Engineer: What stands out on this target, an acylphosphatase from Methanomicrobiales?

Analyst: A glutamate in one of its helices. It is acidic, so it can pair with a basic side chain or accept hydrogen bonds, and greasy residues lie around it. Nearby runs a strand whose backbone can also hydrogen-bond to a binder.

Engineer: Here are the two chains, the binder being a nanobody.
Target: MQVSPDTSQNAGFSRNNATITLKIEISGHVQNIGFRACARKIAVHLGVTGEVMNLAGGAVLITARGEAFVLEKFISMLYGCPRAVIRGIATKEVDTGDFSDFMVRRGLFSK
Starting binder: QVQLQESGGGLVQAGGSLRLSCAASGNTISNRMMGWYRQAPGKEREFVAAIISDGGTHYADSVKGRFTISRDNAKNTVYLQMNSLKPEDTAVYYCASIVPQYWGQGTQVTVSS

Structure prediction before any mutation:
Amino acid sequence: MQVSPDTSQNAGFSRNNATITLKIEISGHVQNIGFRACARKIAVHLGVTGEVMNLAGGAVLITARGEAFVLEKFISMLYGCPRAVIRGIATKEVDTGDFSDFMVRRGLFSK
Amino acid sequence: QVQLQESGGGLVQAGGSLRLSCAASGNTISNRMMGWYRQAPGKEREFVAAIISDGGTHYADSVKGRFTISRDNAKNTVYLQMNSLKPEDTAVYYCASIVPQYWGQGTQVTVSS
């Protein structure tokens, strides 16, 4: 018998004020349209730290650190970036990433 | 951890309507970004709609004006109301949490012309 609240019941949804780091992969028509600059503007506005870069194949990878509900707002506002057509968002919480600002990075390779 | 179960799929004539439900168990979704995605045969899974913690909503251009995402916090359930259905809406529809991402099992929607 579980005698205390544990991570099995609360892991994904009870930690609204915890600071986390997400890898966010965004697919769609999101490269070469100013999307990374838009993401940086939104991140600065919300106090989200991290970085954004283009990936091979056309996706954009964002590493973003903030409280979970702020990161939800951040992702929501990306849909408003001009010319962007977001067809998919994949997220994964990661333990890495200690950022003082939010920077646009060159990708690991260019197209 | 949350478990998500979709229901409400089926066969419907073009122009018709369906409402999909996504029941969550194991945790509350009332303060979480939730979404609907779909995957047609031979295509990649694509975004359909999302609802964020403050109630804001977002839609793919292909469904805007026809589909409405909503949430009933008392029932821990997210809905997708799909109106004016077209054959190109045929797909398996998945409910998902987004931050962090967990997927439901999917429900088939088939729109016949």
């Amino acid at each position: 018998m579980q005698v205390s609240p544990d991570t099995s019941q609360n892991a994904g949804f009870s930690r609204n004020n915890a600071t986390i780091t997400l890898k966010i992969e965004i697919s769609g028509h999101v490269q070469n349209i100013g999307f990374r600059a838009c993401a940086r503007k939104i991140a600065v506005h919300l106090g989200v730290t991290g970085e954004v870069m283009n990936l091979a194949g056309g996706a954009v990878l964002i590493t973003a650190r903030g409280e979970a509900f702020v990161l939800e707002k951040f992702i929501s506002m990306l849909y408003g970036c001009p010319r962007a057509v977001i067809r998919g968002i994949a997220t994964k919480e990661v333990d890495t990433g200690d950022f003082s600002d939010f920077m646009v990075r060159r990708g690991l390779f260019s197209k | 951890q949350v478990q998500l179960q979709e229901s409400g799929g089926g066969l419907v004539q073009a122009g018709g309507s369906l409402r999909l439900s996504c029941a969550a168990s194991g945790n509350t979704i009332s303060n979480r970004m939730m979404g609907w995605y779909r995957q047609a045969p031979g295509k990649e899974r694509e975004f359909v709609a999302a609802i964020i913690s403050d109630g804001g909503t977002h839609y793919a251009d292909s469904v805007k004006g026809r589909f409405t995402i909503s949430r009933d916090n008392a029932k821990n359930t997210v809905y997708l109301q799909m109106n004016s259905l077209k054959p190109e809406d045929t797909a398996v529809y998945y409910c998902a949490s987004i931050v962090p991402q967990y997927w439901g099992q999917g429900t088939q929607v088939t729109v016949s012309s």

Analyst: Numbers run sequentially along each chain, not by an antibody scheme. The glutamate is Glu72, and the strand spans Arg87 to Glu93. In the starting model, the binder's Met33 (CDR1) hydrogen-bonds to Glu72 through its backbone, while Gln101 (CDR3) reaches the strand. Structures and rankings alike are computed by a model that scores predicted interfaces; nothing is measured.

Engineer: Begin in CDR3, where Ser97 packs against the target's Phe13. Does alanine in place of Ser97 make this binder a better binder?

Analyst: Yes, it is predicted to be better, and this mutant becomes the running best. Ala97 has no steady contact, and Arg32 also leaves Phe13, while Gln101 now packs on the target's Ala90. The binder settles slightly differently, but these contacts don't clearly explain the gain.

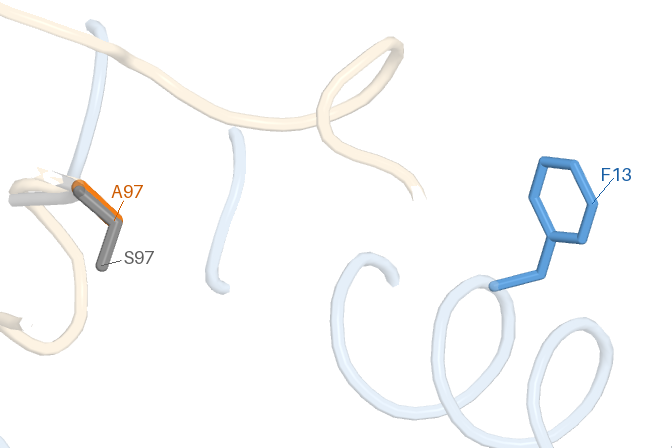
Alanine in place of Ser97, with the target's Phe13; old side chain gray, new one orange, target residue blue. Each close-up shows one of several predicted models, with close polar atoms joined by dashes; the text goes by what most predictions agree on, which may be fewer bonds.

Engineer: Gln101, also in CDR3, hydrogen-bonds through its side chain to the backbone of the target's Ile89 and Thr91. Its own backbone bonds to Thr91, and it packs on Ala90 and Thr91. Does histidine in place of Gln101 leave the binding affinity intact?

Analyst: No, predicted affinity drops, and the running best stays. The model doesn't place the mutant reliably, so its new contacts can't be read. A likely reason is that histidine's ring fits less easily here than glutamine's slim chain.

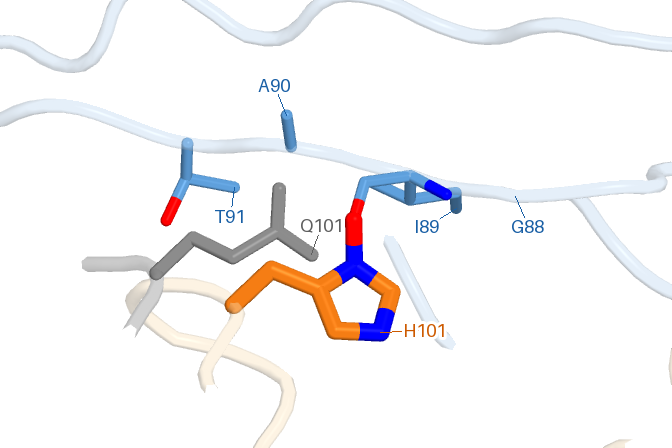
Histidine in place of Gln101, near the target's Gly88, Ile89, Ala90 and Thr91.

Engineer: Val99 in CDR3 packs on the target's Leu22 and Glu72. Evaluate the effect of tyrosine in place of Val99 on affinity for the target.

Analyst: Predicted affinity decreases, by a large margin, so the change is not kept. The modelled position is again unreliable. Tyrosine is much larger than valine, and the inference is that this spot has little room for it.

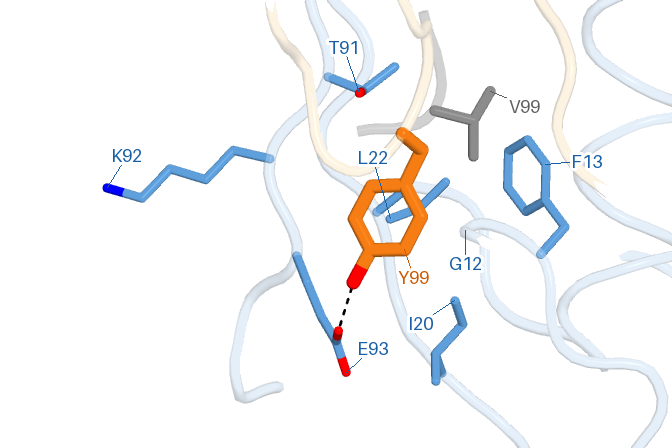
Tyrosine in place of Val99, with target residues including Phe13, Leu22, Thr91 and Glu93.

Engineer: Now four changes together: phenylalanine in place of Ile52, serine in place of Asp54, asparagine in place of His58, and isoleucine in place of Val99. The first three are in CDR2. Ile52 packs on the target's Ser76, Asp54 lightly touches Lys73, and His58 packs on and hydrogen-bonds to Ser76. Val99 still sits on Leu22 and Glu72. Is the set harmful or helpful to the complex?

Analyst: Harmful, and severely so by the prediction; the running best is unchanged. No trustworthy arrangement emerges, and the set can't show which change is responsible. Losing aspartate's negative charge near a lysine is one plausible cost among several.

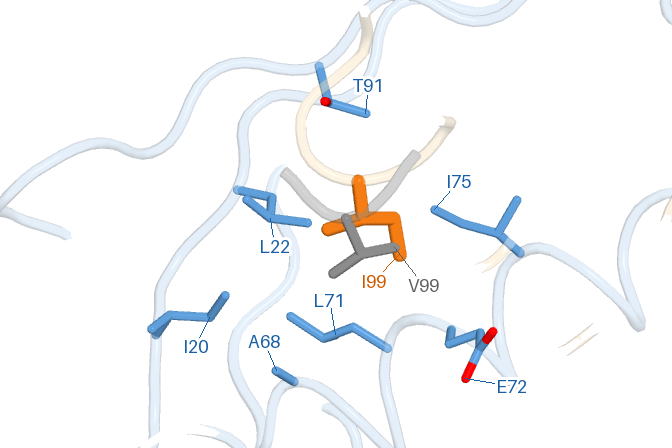
Isoleucine in place of Val99, from the four-change mutant, near the target's Leu22, Ala68, Leu71 and Glu72.

Engineer: Asn31 in CDR1 makes only slight contact with the target's Glu72. Could you give me your best estimate of whether glycine in place of Asn31 strengthens, weakens or preserves binding?

Analyst: Preserves it, by this estimate, and the running best stays. Gly31 still only grazes Glu72. The binder shifts a little and Gln101 loses its packing on Ala90. Asn31 contributes little contact, which probably explains the small effect.

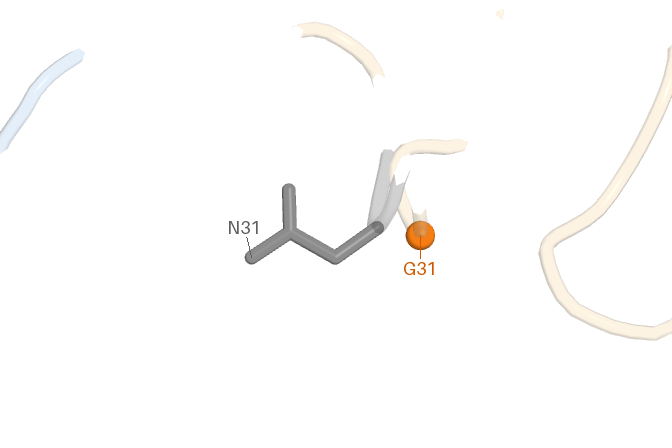
Glycine in place of Asn31, with the old binder laid onto the new pose.

Engineer: Back to Gln101 and its hydrogen bonds to the strand. Does asparagine in place of Gln101 make this a better binder?

Analyst: No, it is predicted to be no different, so it isn't carried forward. Asn101 merely brushes Thr91, and the hydrogen bonds listed for Gln101 are gone. Asn27 of the binder now packs on the target's Phe13. That may compensate, but the contacts don't fully explain such an even result.

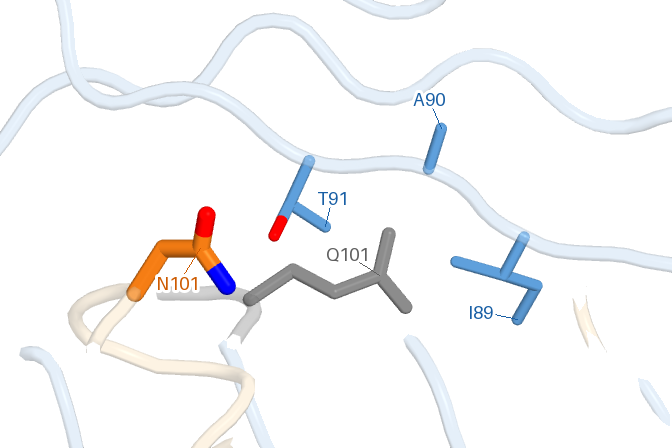
Asparagine in place of Gln101, with the target's Ile89, Ala90 and Thr91.

Engineer: Pro100 in CDR3 lightly touches the target's Leu22, Thr91 and Glu93. Does leucine in place of Pro100 leave affinity intact?

Analyst: Yes, predicted affinity is about intact, and the running best stays. Leu100 packs on Phe13, and Ile52 gains the target's Tyr79. Against that, Met33 stops packing on Glu72, and Gln101 loses both Ala90 and its backbone bond to Thr91. Gains and losses plausibly cancel.

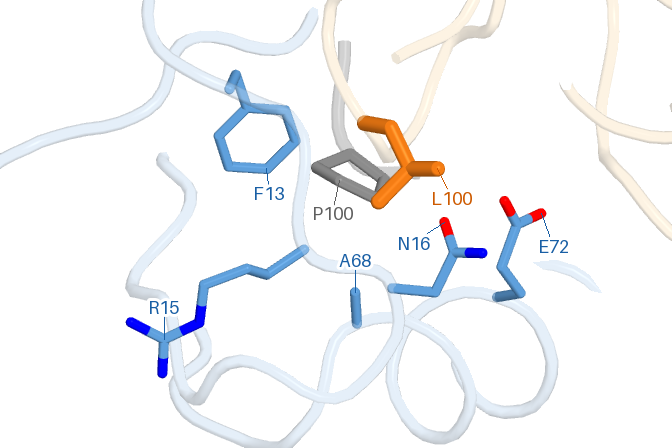
Leucine in place of Pro100, with the old binder laid onto the new pose, near the target's Phe13, Ala68 and Glu72.

Engineer: Evaluate the effect of glycine, instead, in place of Pro100.

Analyst: Predicted affinity decreases, and by a lot; the mutant is dropped. Its placement is too uncertain to describe contacts. Glycine has no side chain and frees the backbone, so a looser CDR3 is a reasonable inference.

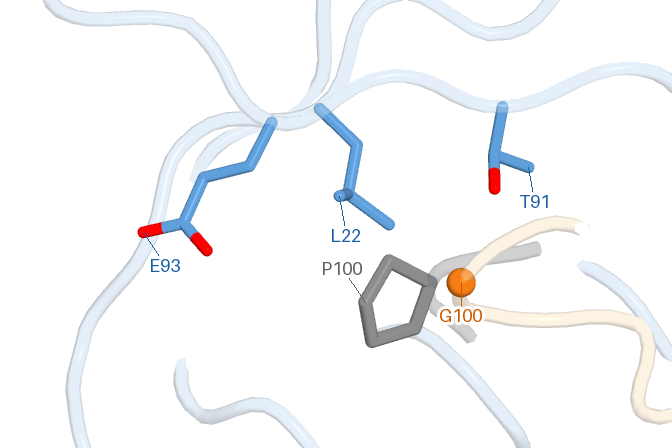
Glycine in place of Pro100, near the target's Leu22, Thr91 and Glu93.

Engineer: Another four together: threonine in place of Arg32, leucine in place of Met33, tryptophan in place of Val99, and threonine in place of Pro100. In CDR1, Arg32 grazes Glu72, while Met33 packs on Glu72 and Ile75 and bonds to Glu72 through its backbone. Val99 and Pro100 touch what they did before. Harmful or helpful?

Analyst: Harmful, with a large predicted loss, so the running best holds. The model settles on no dependable interface. Tryptophan's bulk at position 99 is a suspect, but the changes can't be separated.

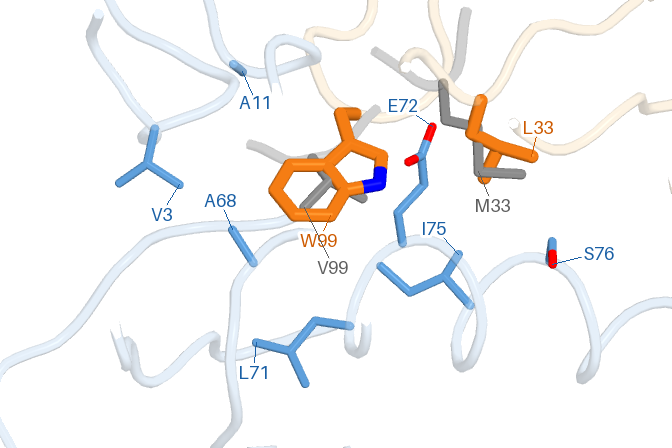
Tryptophan in place of Val99 and leucine in place of Met33, from the four-change mutant, near the target's Ala68, Leu71, Glu72 and Ile75.

Engineer: His58 in CDR2 packs on and hydrogen-bonds to the target's Ser76. What is your best estimate for asparagine in place of His58 alone: does it strengthen, weaken or preserve binding?

Analyst: Weakens, by this estimate, and the change is not adopted. The new contacts can't be resolved with confidence. Asparagine is smaller and lacks the ring, so it probably offers less surface for packing.

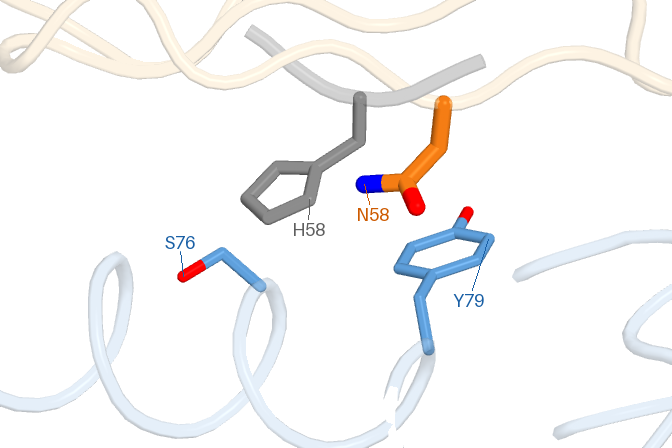
Asparagine in place of His58, with the target's Ser76 and Tyr79.

Engineer: Next, glycine in place of Asn31, asparagine in place of Arg32, phenylalanine in place of Val99, and threonine in place of Pro100. Asn31 and Arg32 barely reach Glu72, Val99 packs on Leu22 and Glu72, and Pro100 has its light contacts. Does this set make a better binder?

Analyst: No, a much worse one is predicted, and the running best remains. The predicted fit is not dependable. Glycine at 31 is near neutral alone, so the trouble probably lies in the other changes or their combination. Phenylalanine is again far larger than valine.

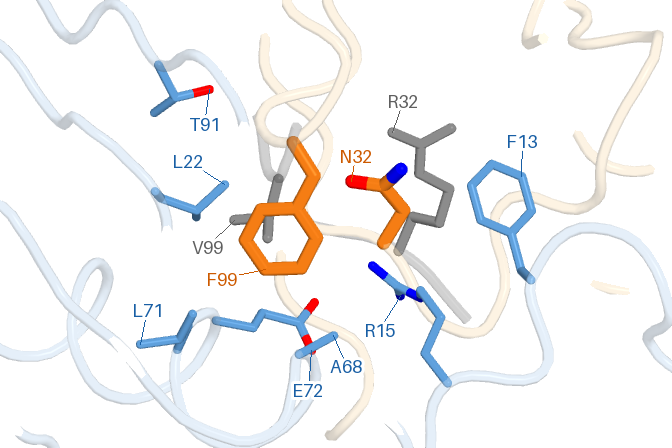
Phenylalanine in place of Val99 and asparagine in place of Arg32, from the four-change mutant, near the target's Phe13, Leu22, Ala68 and Glu72.

Engineer: Ile98 in CDR3 hydrogen-bonds to the target's Thr91 through its backbone. Does methionine in place of Ile98 leave affinity intact?

Analyst: No, predicted affinity increases, and this mutant is the new running best. Met98 keeps the backbone bond. The binder shifts, and Ser53 gains a backbone hydrogen bond to Glu72. Methionine's more flexible chain may ease that adjustment.

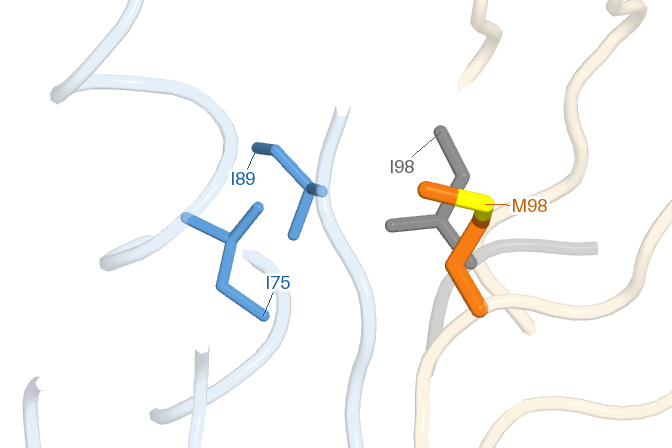
Methionine in place of Ile98, with the target's Ile75 and Ile89.

Engineer: Tyr102, at the end of CDR3, has no steady contact with the target. Evaluate the effect of tryptophan in place of Tyr102.

Analyst: Predicted affinity decreases, so the running best stays. Trp102 has no steady contact either. Arg32 gains a salt bridge with Glu72, but Ser53 loses its hydrogen bonds there. That loss may matter, though the contacts don't settle it.

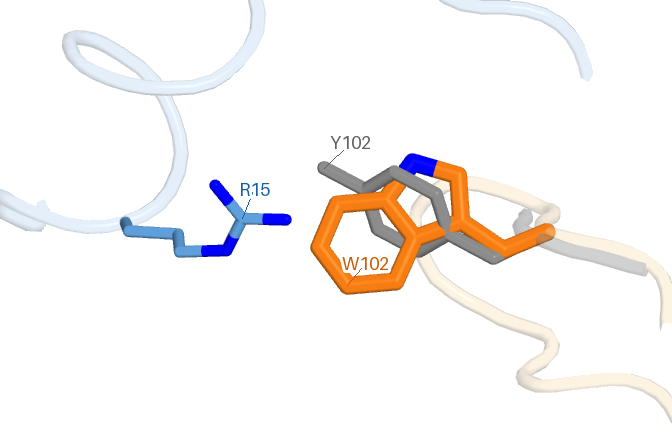
Tryptophan in place of Tyr102, with the old binder laid onto the new pose, near the target's Arg15.

Engineer: Four at once: proline in place of Asn27, methionine in place of Ile52, arginine in place of Ala97, and asparagine in place of Gln101. Asn27 and Ala97 have no steady contact, Ile52 packs on Ser76, and Gln101 holds the strand at Ile89, Ala90 and Thr91. Harmful or helpful?

Analyst: Helpful, with a large predicted gain, and this mutant becomes the running best. Met52 packs on Tyr79. Asn101 packs on Lys92, and its side chain hydrogen-bonds to the backbone of Glu93. Arg32 now packs on Phe69 and forms a salt bridge with Glu72, a natural pairing of opposite charges. Phe47, in the framework, trades Tyr79 and its backbone bonds with Arg87 for packing on Gly88, and Ser53 loses its backbone bond to Glu72. Pro27 and Arg97 touch nothing steadily. Credit belongs to the set; asparagine at 101 alone was neutral in an earlier background.

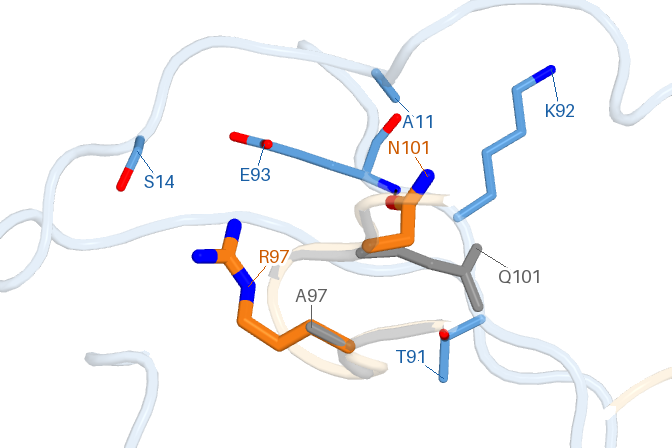
Asparagine in place of Gln101 and arginine in place of Ala97, from the four-change mutant, with the old binder laid onto the new pose, near the target's Thr91, Lys92 and Glu93.

Engineer: In this new background Val99 packs on Leu22, Ala68 and Glu72. Would tyrosine in place of Val99 now strengthen, weaken or preserve binding?

Analyst: Weakens, and greatly, by this estimate; valine stays. The mutant's own placement is unreliable. Tyrosine's size probably remains the problem despite the changed surroundings.

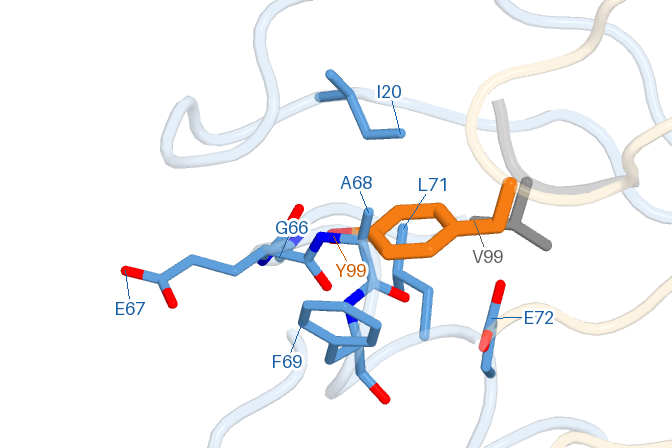
Tyrosine in place of Val99, laid onto the earlier design's pose, near the target's Ile20, Ala68, Phe69 and Glu72.

Engineer: Consider serine in place of Asn31, isoleucine in place of Met98, tryptophan in place of Val99, and glycine in place of Pro100. Asn31 skims Glu72. Met98 packs on Ile89 and bonds to Thr91 through its backbone. Val99 is as just described, and Pro100 packs on Ile20 and Glu93. A better binder?

Analyst: No, a far worse one is predicted, and the running best stands. Trp99 actually packs widely, on Ile20, Leu22, Leu71, Glu72 and Ile75. Ile98 keeps Ile89 but loses the bond to Thr91, which Gly100's backbone picks up. Met33 gains Ser76, Glu44 gains Arg87, and Tyr37 swaps its bond to the Ile89 backbone for one to Tyr79. Arg32, however, loses both Phe69 and its salt bridge with Glu72. The wide tryptophan contact probably comes at the expense of that pairing.

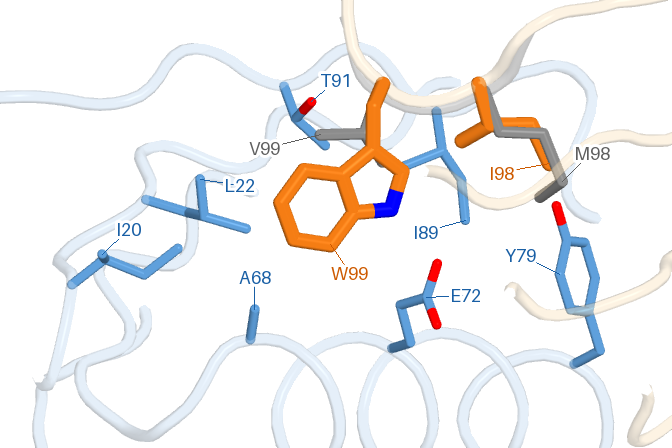
Tryptophan in place of Val99 and isoleucine in place of Met98, from the four-change mutant, with the old binder laid onto the new pose, near the target's Leu22, Ala68, Glu72 and Ile89.

Engineer: Tyr102 still has no steady contact. Does glutamine in place of Tyr102 leave affinity intact?

Analyst: Yes, predicted affinity is about intact, and the running best is kept. Gln102 also makes no steady contact, which fits the small effect.

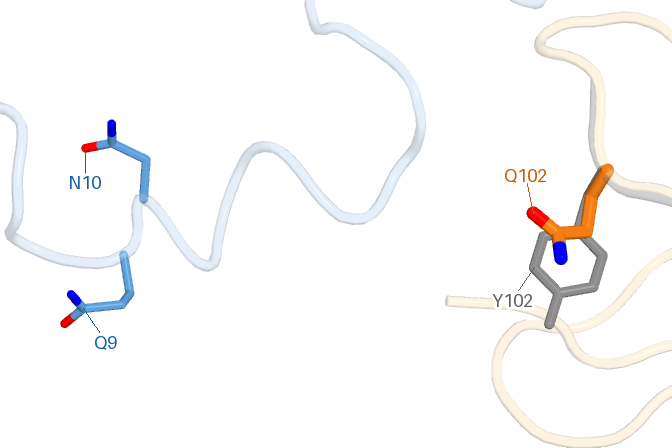
Glutamine in place of Tyr102, near the target's Gln9 and Asn10.

Engineer: Asp54 in CDR2 lightly touches the target's Ser76. Evaluate the effect of arginine in place of Asp54.

Analyst: Predicted affinity decreases sharply, so aspartate stays. Arg54 has no steady contact, and Pro100 loses its packing on Glu93. Reversing the charge near the target's Lys73 may cause repulsion.

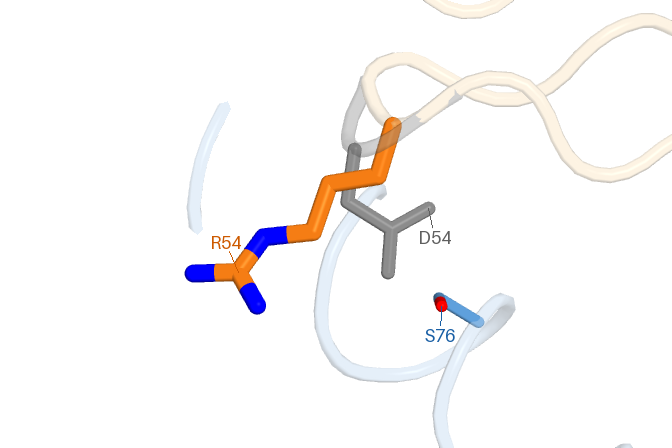
Arginine in place of Asp54, with the target's Ser76.

Engineer: Which design is the overall best?

Analyst: The mutant with Pro27, Met52, Arg97 and Asn101, which also carries Met98. It is predicted to be far better than the start, though whether it really binds is unknown.
Final binder: QVQLQESGGGLVQAGGSLRLSCAASGPTISNRMMGWYRQAPGKEREFVAAIMSDGGTHYADSVKGRFTISRDNAKNTVYLQMNSLKPEDTAVYYCARMVPNYWGQGTQVTVSS

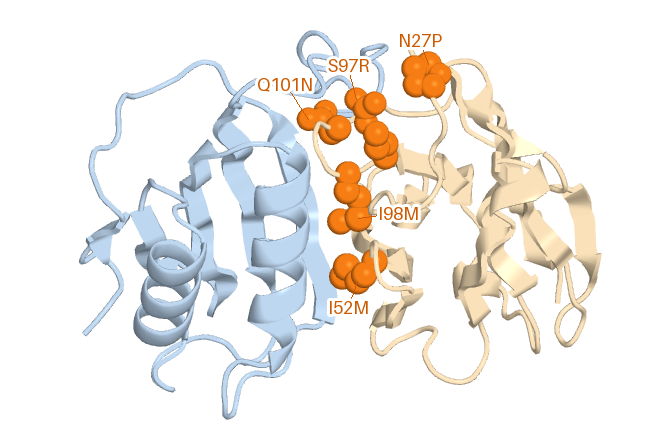
The whole final complex, target pale blue and binder pale orange, with side chains that differ from the start as orange spheres.

Engineer: So what does this target want from a binder?

Analyst: The predictions favor a compact CDR3 against the helix and strand. Position 99 wants valine: tyrosine alone fares far worse in two backgrounds, and every set with phenylalanine, tryptophan or isoleucine there also fails, though those sets carry other changes. Position 100 tolerates proline or leucine, but glycine alone is costly. At 98, methionine is favored over isoleucine, with its backbone holding Thr91.

At 101, a slim amide suits the strand better than histidine. Asparagine is neutral alone and appears in the best set, where it reaches Glu93.

Near Glu72, keep Met33 and a basic Arg32. Their replacements were tried only in mixed sets, so that advice rests mostly on the contacts. In CDR2, keep His58 for packing and Asp54 for its negative charge; arginine at 54 is strongly disfavored. Met52 packs on Tyr79, but its separate value is untested.

Finally, avoid judging by contact alone. The tryptophan set touches more of the target around position 99 and is still predicted to bind far worse.